Designing a minibinder against a DUF6884 domain-containing protein from Flavobacteriales

Target sequence: MLAYCTYCSAKKTHSEELLPAIDLYKSERITAVFNLAKTECRRFLILSGKLGVIEPYQKIDYYDHLLKPSEVDGHAELVASQLKEKKISQLVFFMNSITHDKNIKPYADCIIKAAAKSQISIEFRDAPFSD

Starting binder: SALRLLEMVRAFLEKNGFGEIAELIPEYEEELAKAMEEGEDKATAEEIMYEIAGVIREYLLARASSEEERQRAIAEAAAYSEELQRMTREFWAQ

This is the structural model for those sequences.
């Protein structure tokens, strides 16, 4: 199936309880891509720097981890496995410009490698909002 | 079993006036039964629900005759898709 996907955000809701991923991340970008996916009846996935690809209603703990370049290969293996298990065949990945935020590059590199490892077609689109 | 989820979806489709779409359920039941033998029933059920949501969306859009009706059809289709996803999540949470 086709999924819309975007990366997580550094800004998060602090909570001692597990939160749905969509409620944890404080990002207009993530909310806008999620709403676009709902409007088009598409699956939506969030690329976490810690957990791989996760579902919007998946309950997760607060975490503070930025995906590092050295972690990309191992994280891409995890993400490829998750995408295969979820029967994803196409991704549309929404992102902001790496020129304006270098911290996006490991996430873009990760999803490219994961898509290649799982033989999934990937398309990149500009995200509707910036963090 | 996962086939019970499709019976719930059949009832949901009939209740909401999607009787023609409910006629697809026997084919999905056959597909899901094969996936159960391979341990892929959850992923296959999730895929089926997005496919059904797409069919609902096409059905509603085909009946829209104005931009206002089109926007309502998009909103209704999204709401039906969300309900199918919720039913699926709750089924596997048990």
């Amino acid at each position: 199936m086709l999924a819309y996907c975007t990366y997580c955000s550094a800004k998060k809701t602090h909570s001692e309880e597990l939160l749905p991923a969509i409620d944890l991340y404080k990002s207009e970008r993530i909310t806008a891509v999620f709403n676009l996916a709902k409007t088009e009846c598409r699956r939506f996935l969030i690329l976490s720097g810690k957990l791989g690809v996760i579902e919007p209603y998946q309950k997760i703990d607060y975490y503070d981890h930025l995906l590092k370049p050295s972690e990309v290969d191992g994280h891409a293996e995890l993400v490829a496995s998750q995408l295969k298990e979820k029967k994803i065949s196409q991704l549309v990945f929404f992102m902001n410009s790496i020129t304006h935020d270098k911290n996006i590059k490991p996430y873009a590199d990760c999803i490219i490698k994961a898509a290649a490892k799982s033989q999934i077609s990937i398309e990149f689109r500009d995200a509707p909002f910036s963090d | 079993s996962a086939l019970r989820l499709l019976e719930m979806v059949r009832a949901f489709l009939e209740k909401n006036g999607f009787g023609e779409i409910a006629e697809l359920i026997p084919e999905y039941e056959e597909e899901l039964a094969k996936a159960m033998e391979e341990g892929e029933d959850k992923a296959t059920a999730e895929e089926i629900m997005y496919e059904i949501a797409g069919v609902i969306r096409e059905y509603l859009l085909a009946r829209a005759s104005s931009e206002e009706e089109r926007q309502r059809a998009i909103a209704e289709a999204a709401a039906y898709s969300e309900e199918l996803q919720r039913m699926t999540r709750e089924f596997w949470a048990q």

All structures and binding outcomes here are computer predictions rather than measurements.

1. Does a binder with aspartate in place of Glu40 and tryptophan in place of both Glu46 and Tyr50 bind more or less avidly than the starting design? Prediction: Far less avidly. Originally, binder Glu40 and Glu46 form salt bridges with target Lys87 and Arg43, respectively, while Tyr50 rests against target Met1, Arg42 and Arg43. The candidate cannot be placed reliably on the target, and no single change can be blamed.

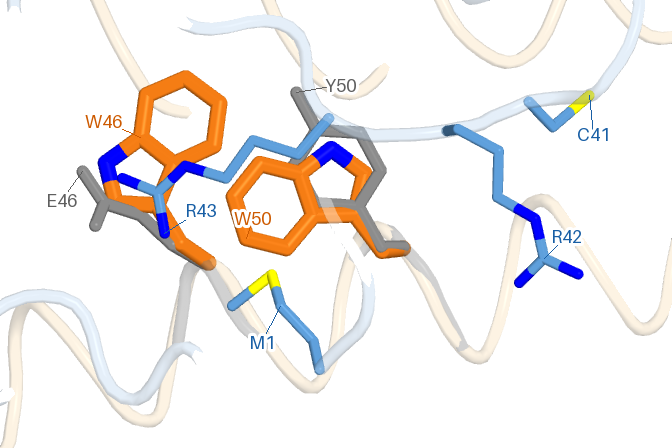
Tryptophan in place of Tyr50 and Glu46, overlaid on the earlier pose, with old side chains gray, new ones orange and target Met1, Arg42 and Arg43 blue. Each close-up shows one of several predicted models, with close polar atoms joined by dashes; some don't hold up in repeat predictions, and the text doesn't count them.

2. Does glutamine in place of binder Gly54 make binding stronger? Prediction: No, it appears far weaker. Gly54 has no lasting target contact, and the candidate's placement is too uncertain to explain the loss. The starting design remains the current lead.

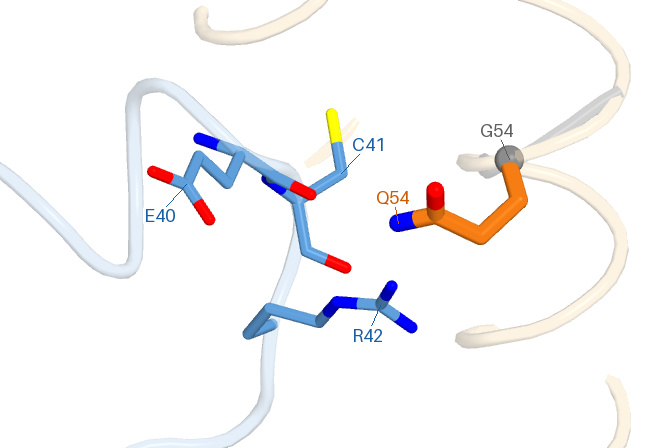
Glutamine in place of Gly54, overlaid on the earlier pose near target Glu40, Cys41 and Arg42.

3. How does lysine in place of binder Val55 affect engagement with the target? Prediction: It strengthens engagement. Neither side chain touches the target consistently, so the contacts do not explain the gain. This candidate becomes the current lead.

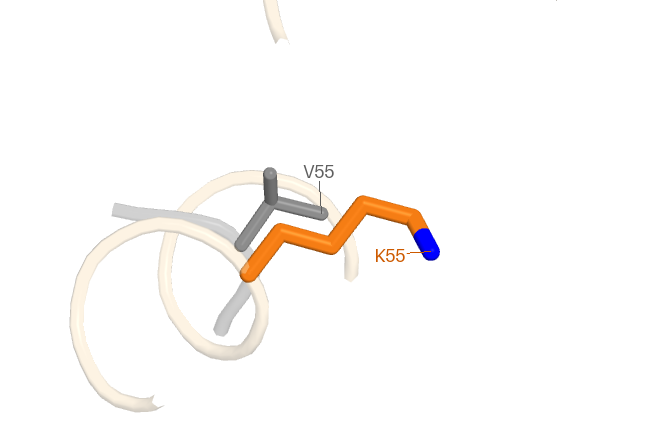
Lysine in place of Val55, with no target residue close enough to draw.

4. Does the binder hold more or less avidly with glutamate in place of Leu24, leucine in place of Met49 and glutamine in place of Gly54? Prediction: More avidly, and all three changes join Lys55 in the current lead. Binder positions 24 and 49 lack steady target contacts before and after. Unlike glycine, Gln54 hydrogen-bonds to the backbone of target Glu40 and Cys41 and lies against Arg42. Its amide plausibly helps, but the same change alone fares badly in candidate 2, so any benefit seems to depend on the rest of the binder.

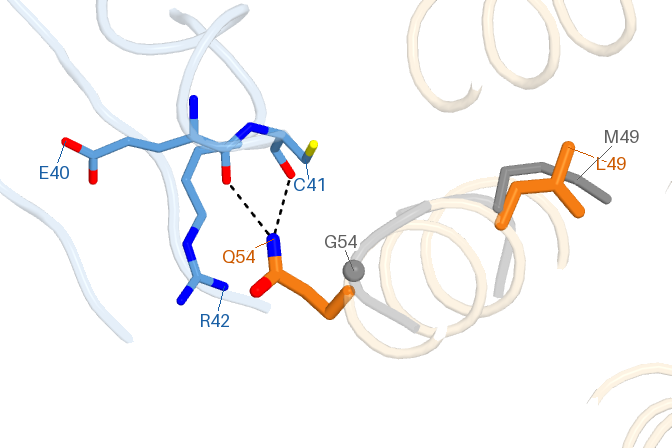
Glutamine in place of Gly54 and leucine in place of Met49, with target Glu40, Cys41 and Arg42.

5. Is binding stronger with leucine in place of binder Glu47, arginine in place of Tyr50 and glycine in place of Arg89? Prediction: No, it appears far weaker. In the current lead, Glu47 touches target Met1 and Lys87, Tyr50 covers target Met1, Arg42 and Arg43, and Arg89 meets target Tyr57. No dependable arrangement emerges for the candidate. The target's arginines may repel the new one, though that change is not isolated.

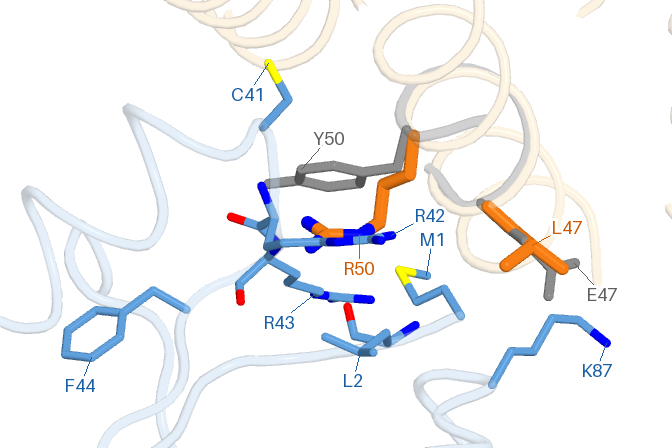
Arginine in place of Tyr50 and leucine in place of Glu47, overlaid on the earlier pose near target Met1, Arg42, Arg43 and Lys87.

6. What does proline in place of binder Glu67 do to engagement? Prediction: It leaves engagement about the same. This helix 4 position has no stable target contact with either residue, and the change is not kept.

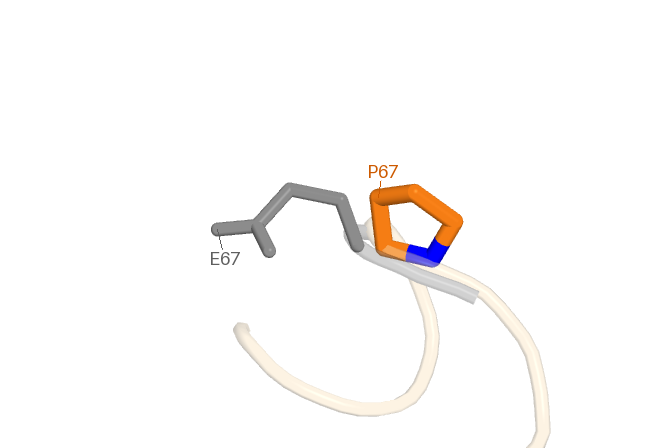
Proline in place of Glu67, with no target residue within drawing range.

7. Is binding more or less avid with isoleucine in place of binder Glu46, serine in place of Tyr50 and histidine in place of Arg89? Prediction: Far less avid. The replaced residues supply the salt bridge to target Arg43, the ring against Met1, Arg42 and Arg43, and the contact with Tyr57. Removing them together may be why the modelled binder finds no convincing position.

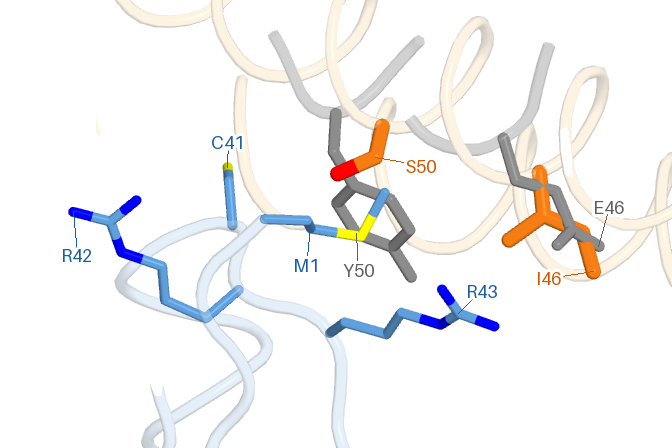
Serine in place of Tyr50 and isoleucine in place of Glu46, with target Met1, Arg42 and Arg43.

8. Does leucine in place of binder Tyr50 give stronger binding? Prediction: No, it appears far weaker. Leucine still touches target Met1 and Arg43 but misses Arg42. Binder Gln54 also loses target Arg42, binder Glu47 loses target Lys87, and binder Glu46 nears the like-charged target Glu55. Hydrophobicity alone seems a poor substitute for tyrosine's broad ring and hydroxyl.

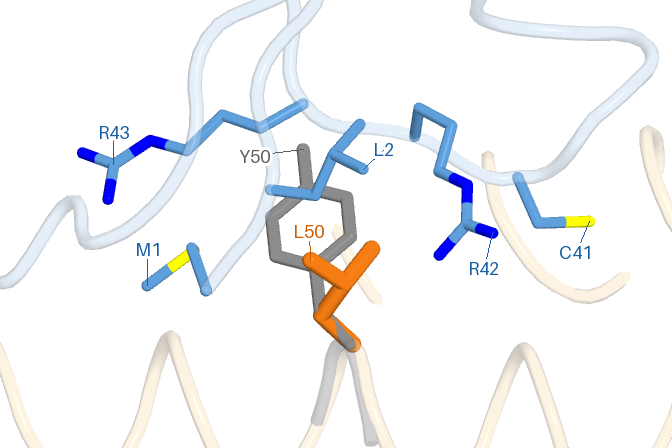
Leucine in place of Tyr50, with target Met1, Arg42 and Arg43.

9. How does engagement respond to glutamate in place of binder Ala43 and leucine in place of both Ile74 and Ala78? Prediction: It weakens greatly. In the current lead, Ala43 sits against target Lys87, while Ala78 rests on target Thr39 and Ile74 only grazes it. Larger residues may crowd the alanine sites, but there is no trustworthy pose to confirm this.

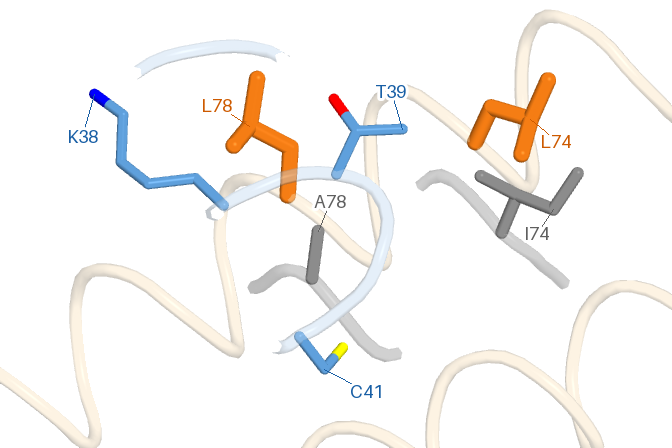
Leucine in place of Ala78 and Ile74, with target Lys38, Thr39 and Cys41.

10. Does glutamate in place of binder Gly19 make binding more or less avid? Prediction: About equally avid. Neither residue at this helix 2 position keeps contact with the target, and the current lead stands.

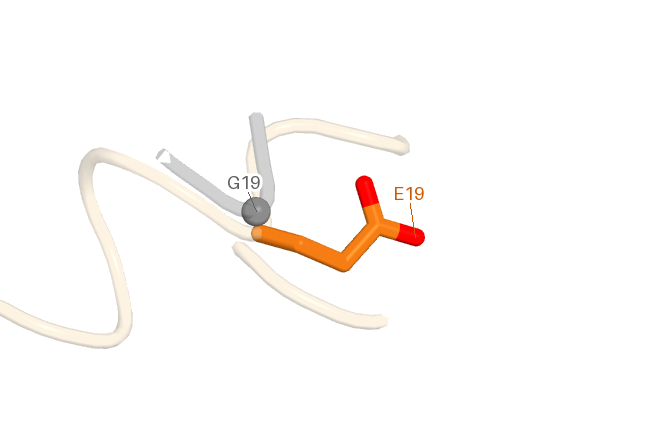
Glutamate in place of Gly19, with no target residue near enough to show.

11. Is binding stronger with phenylalanine in place of binder Ser81? Prediction: No, it appears comparable. Serine touches only target Cys41, whereas the ring also reaches Lys38 and Arg42, and binder Glu82 gains a salt bridge with target Lys38. The added contacts bring no clear advantage, so serine stays.

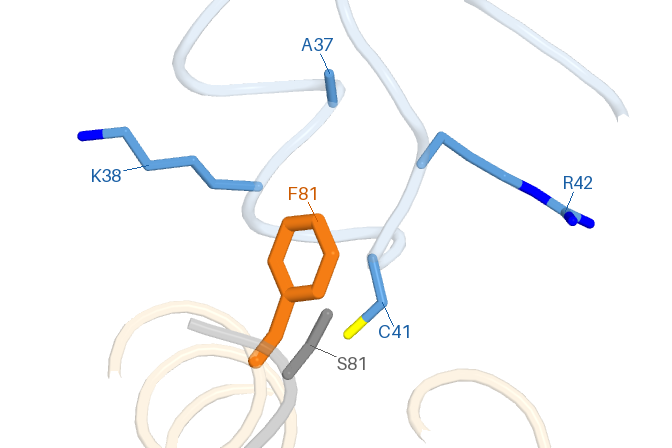
Phenylalanine in place of Ser81, with target Lys38, Cys41 and Arg42.

12. How does tryptophan in place of binder Ser81 alter engagement? Prediction: Engagement is essentially unchanged. Tryptophan keeps the contact with target Cys41, adds Arg42 and Arg43, and hydrogen-bonds to the Arg42 backbone. Binder Tyr50 gains hydrogen bonds to target Arg42 and the Leu2 backbone. However, binder Gln54 loses its bond to target Glu40 and its contact with Arg42, and binder Glu46 approaches target Glu55. Gains and losses may cancel, and the change is not kept.

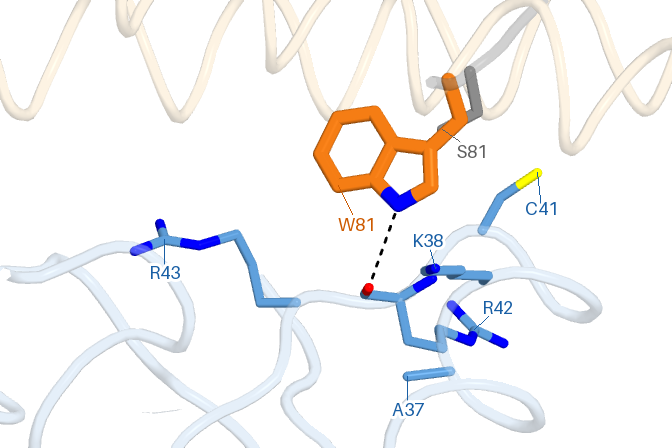
Tryptophan in place of Ser81, with target Cys41, Arg42 and Arg43.

13. With aspartate in place of Tyr50, does the binder hold more or less avidly? Prediction: Far less avidly. The binder shifts, and position 50 leaves target Met1, Arg42 and Arg43 for a salt bridge with Lys38 and a hydrogen bond and packing with Tyr57. The salt bridges to target Lys87 and Arg43 disappear. This suggests that tyrosine helps hold the binder in position, a job a short acid cannot do even beside arginines.

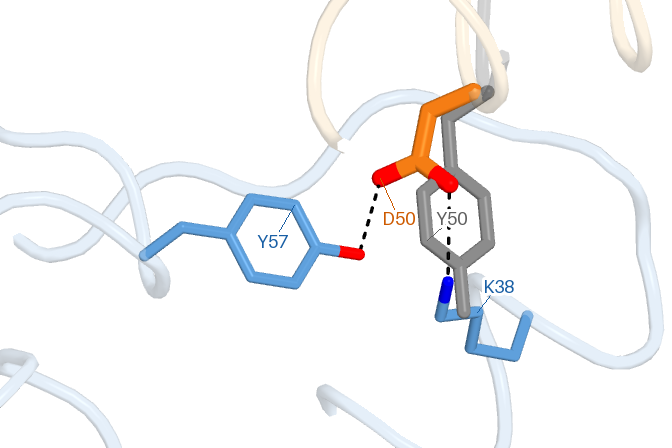
Aspartate in place of Tyr50 near target Lys38 and Tyr57, with the old binder overlaid on the new pose.

14. Is binding stronger with proline in place of binder Glu20, alanine in place of Lys34 and valine in place of Ala78? Prediction: No, it appears weaker. Positions 20 and 34 make no persistent target contact in either design. Val78 keeps alanine's contact with target Thr39 and adds Lys38, while binder Glu82 trades packing against that lysine for a salt bridge. Valine's bulk or proline's effect on helix 2 could be responsible, but the changes are not separated.

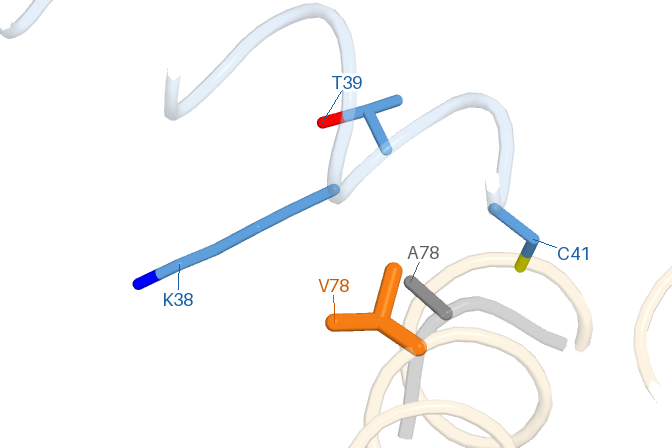
Valine in place of Ala78, with target Lys38, Thr39 and Cys41.

15. What happens to engagement with leucine in place of binder Ala78? Prediction: It weakens greatly. Leucine contacts target Lys38 instead of Thr39, and binder Arg57 loses its hydrogen bond to the Thr39 backbone. Binder Glu82 again swaps packing for a salt bridge with target Lys38. Bulk here probably disturbs a close fit, in keeping with candidates 9 and 14.

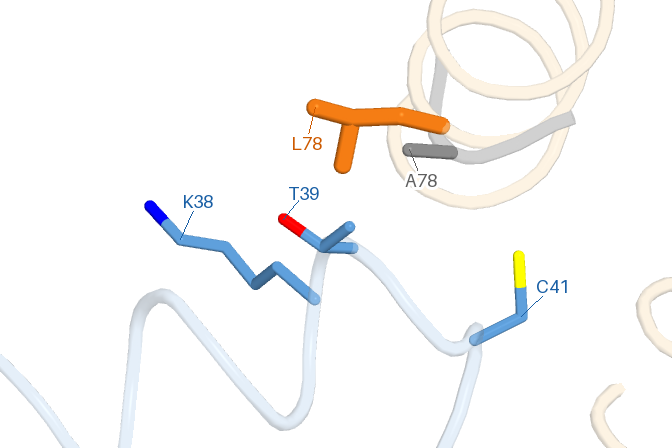
Leucine in place of Ala78, with target Lys38, Thr39 and Cys41.

16. Is binding more or less avid with valine in place of binder Ala43, isoleucine in place of Arg57 and serine in place of Ala78? Prediction: Far less avid. In the current lead, the alanines meet target Lys87 and Thr39, while Arg57 hydrogen-bonds to the target's Thr39 backbone and lies along Glu40 and Cys41. Isoleucine's side chain cannot make that bond, but with combined changes and no reliable pose, the cause stays uncertain.

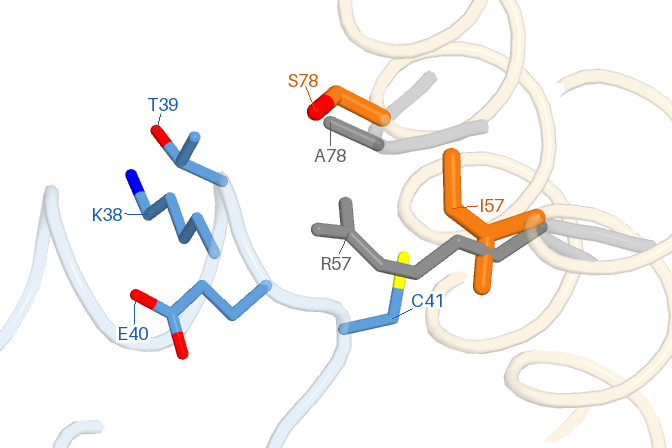
Serine in place of Ala78 and isoleucine in place of Arg57, overlaid on the earlier pose near target Thr39, Glu40 and Cys41.

The best design overall is candidate 4, which carries Glu24, Leu49, Gln54 and Lys55 and is predicted to bind far better than the starting design.

Final binder: SALRLLEMVRAFLEKNGFGEIAEEIPEYEEELAKAMEEGEDKATAEEILYEIAQKIREYLLARASSEEERQRAIAEAAAYSEELQRMTREFWAQ

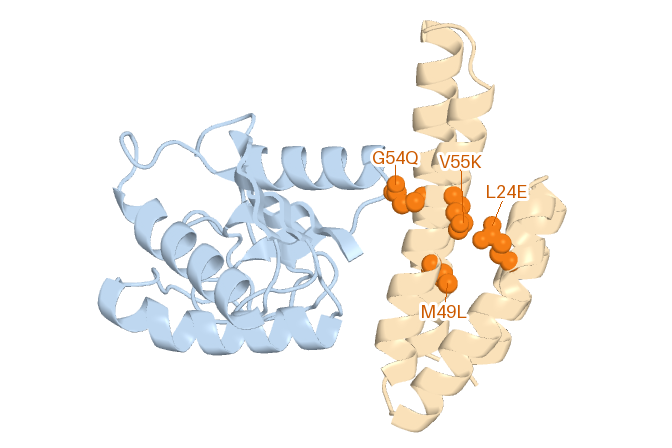
The final complex, with the target pale blue, the binder pale orange and side chains that differ from the start as orange spheres.

The predictions favor a binder whose helices 3 and 4 cover target Met1 and the stretch from Lys38 to Arg43. Binder Tyr50 appears central, since every candidate replacing it fares far worse. Around it, the favored design has acids at positions 40 and 46 facing target Lys87 and Arg43, and long hydrogen-bond donors, Gln54 and Arg57, reaching the target backbone. Gln54 is favored only alongside the other retained changes. Binder Ala43, Glu47, Glu82 and Arg89 add packing, though none is tested alone.

Binder position 78 does best as a small alanine against target Thr39, while position 81 accepts serine or a large aromatic with little predicted difference. The predictions argue against replacing Tyr50, enlarging Ala78 or assuming that extra contacts mean tighter binding.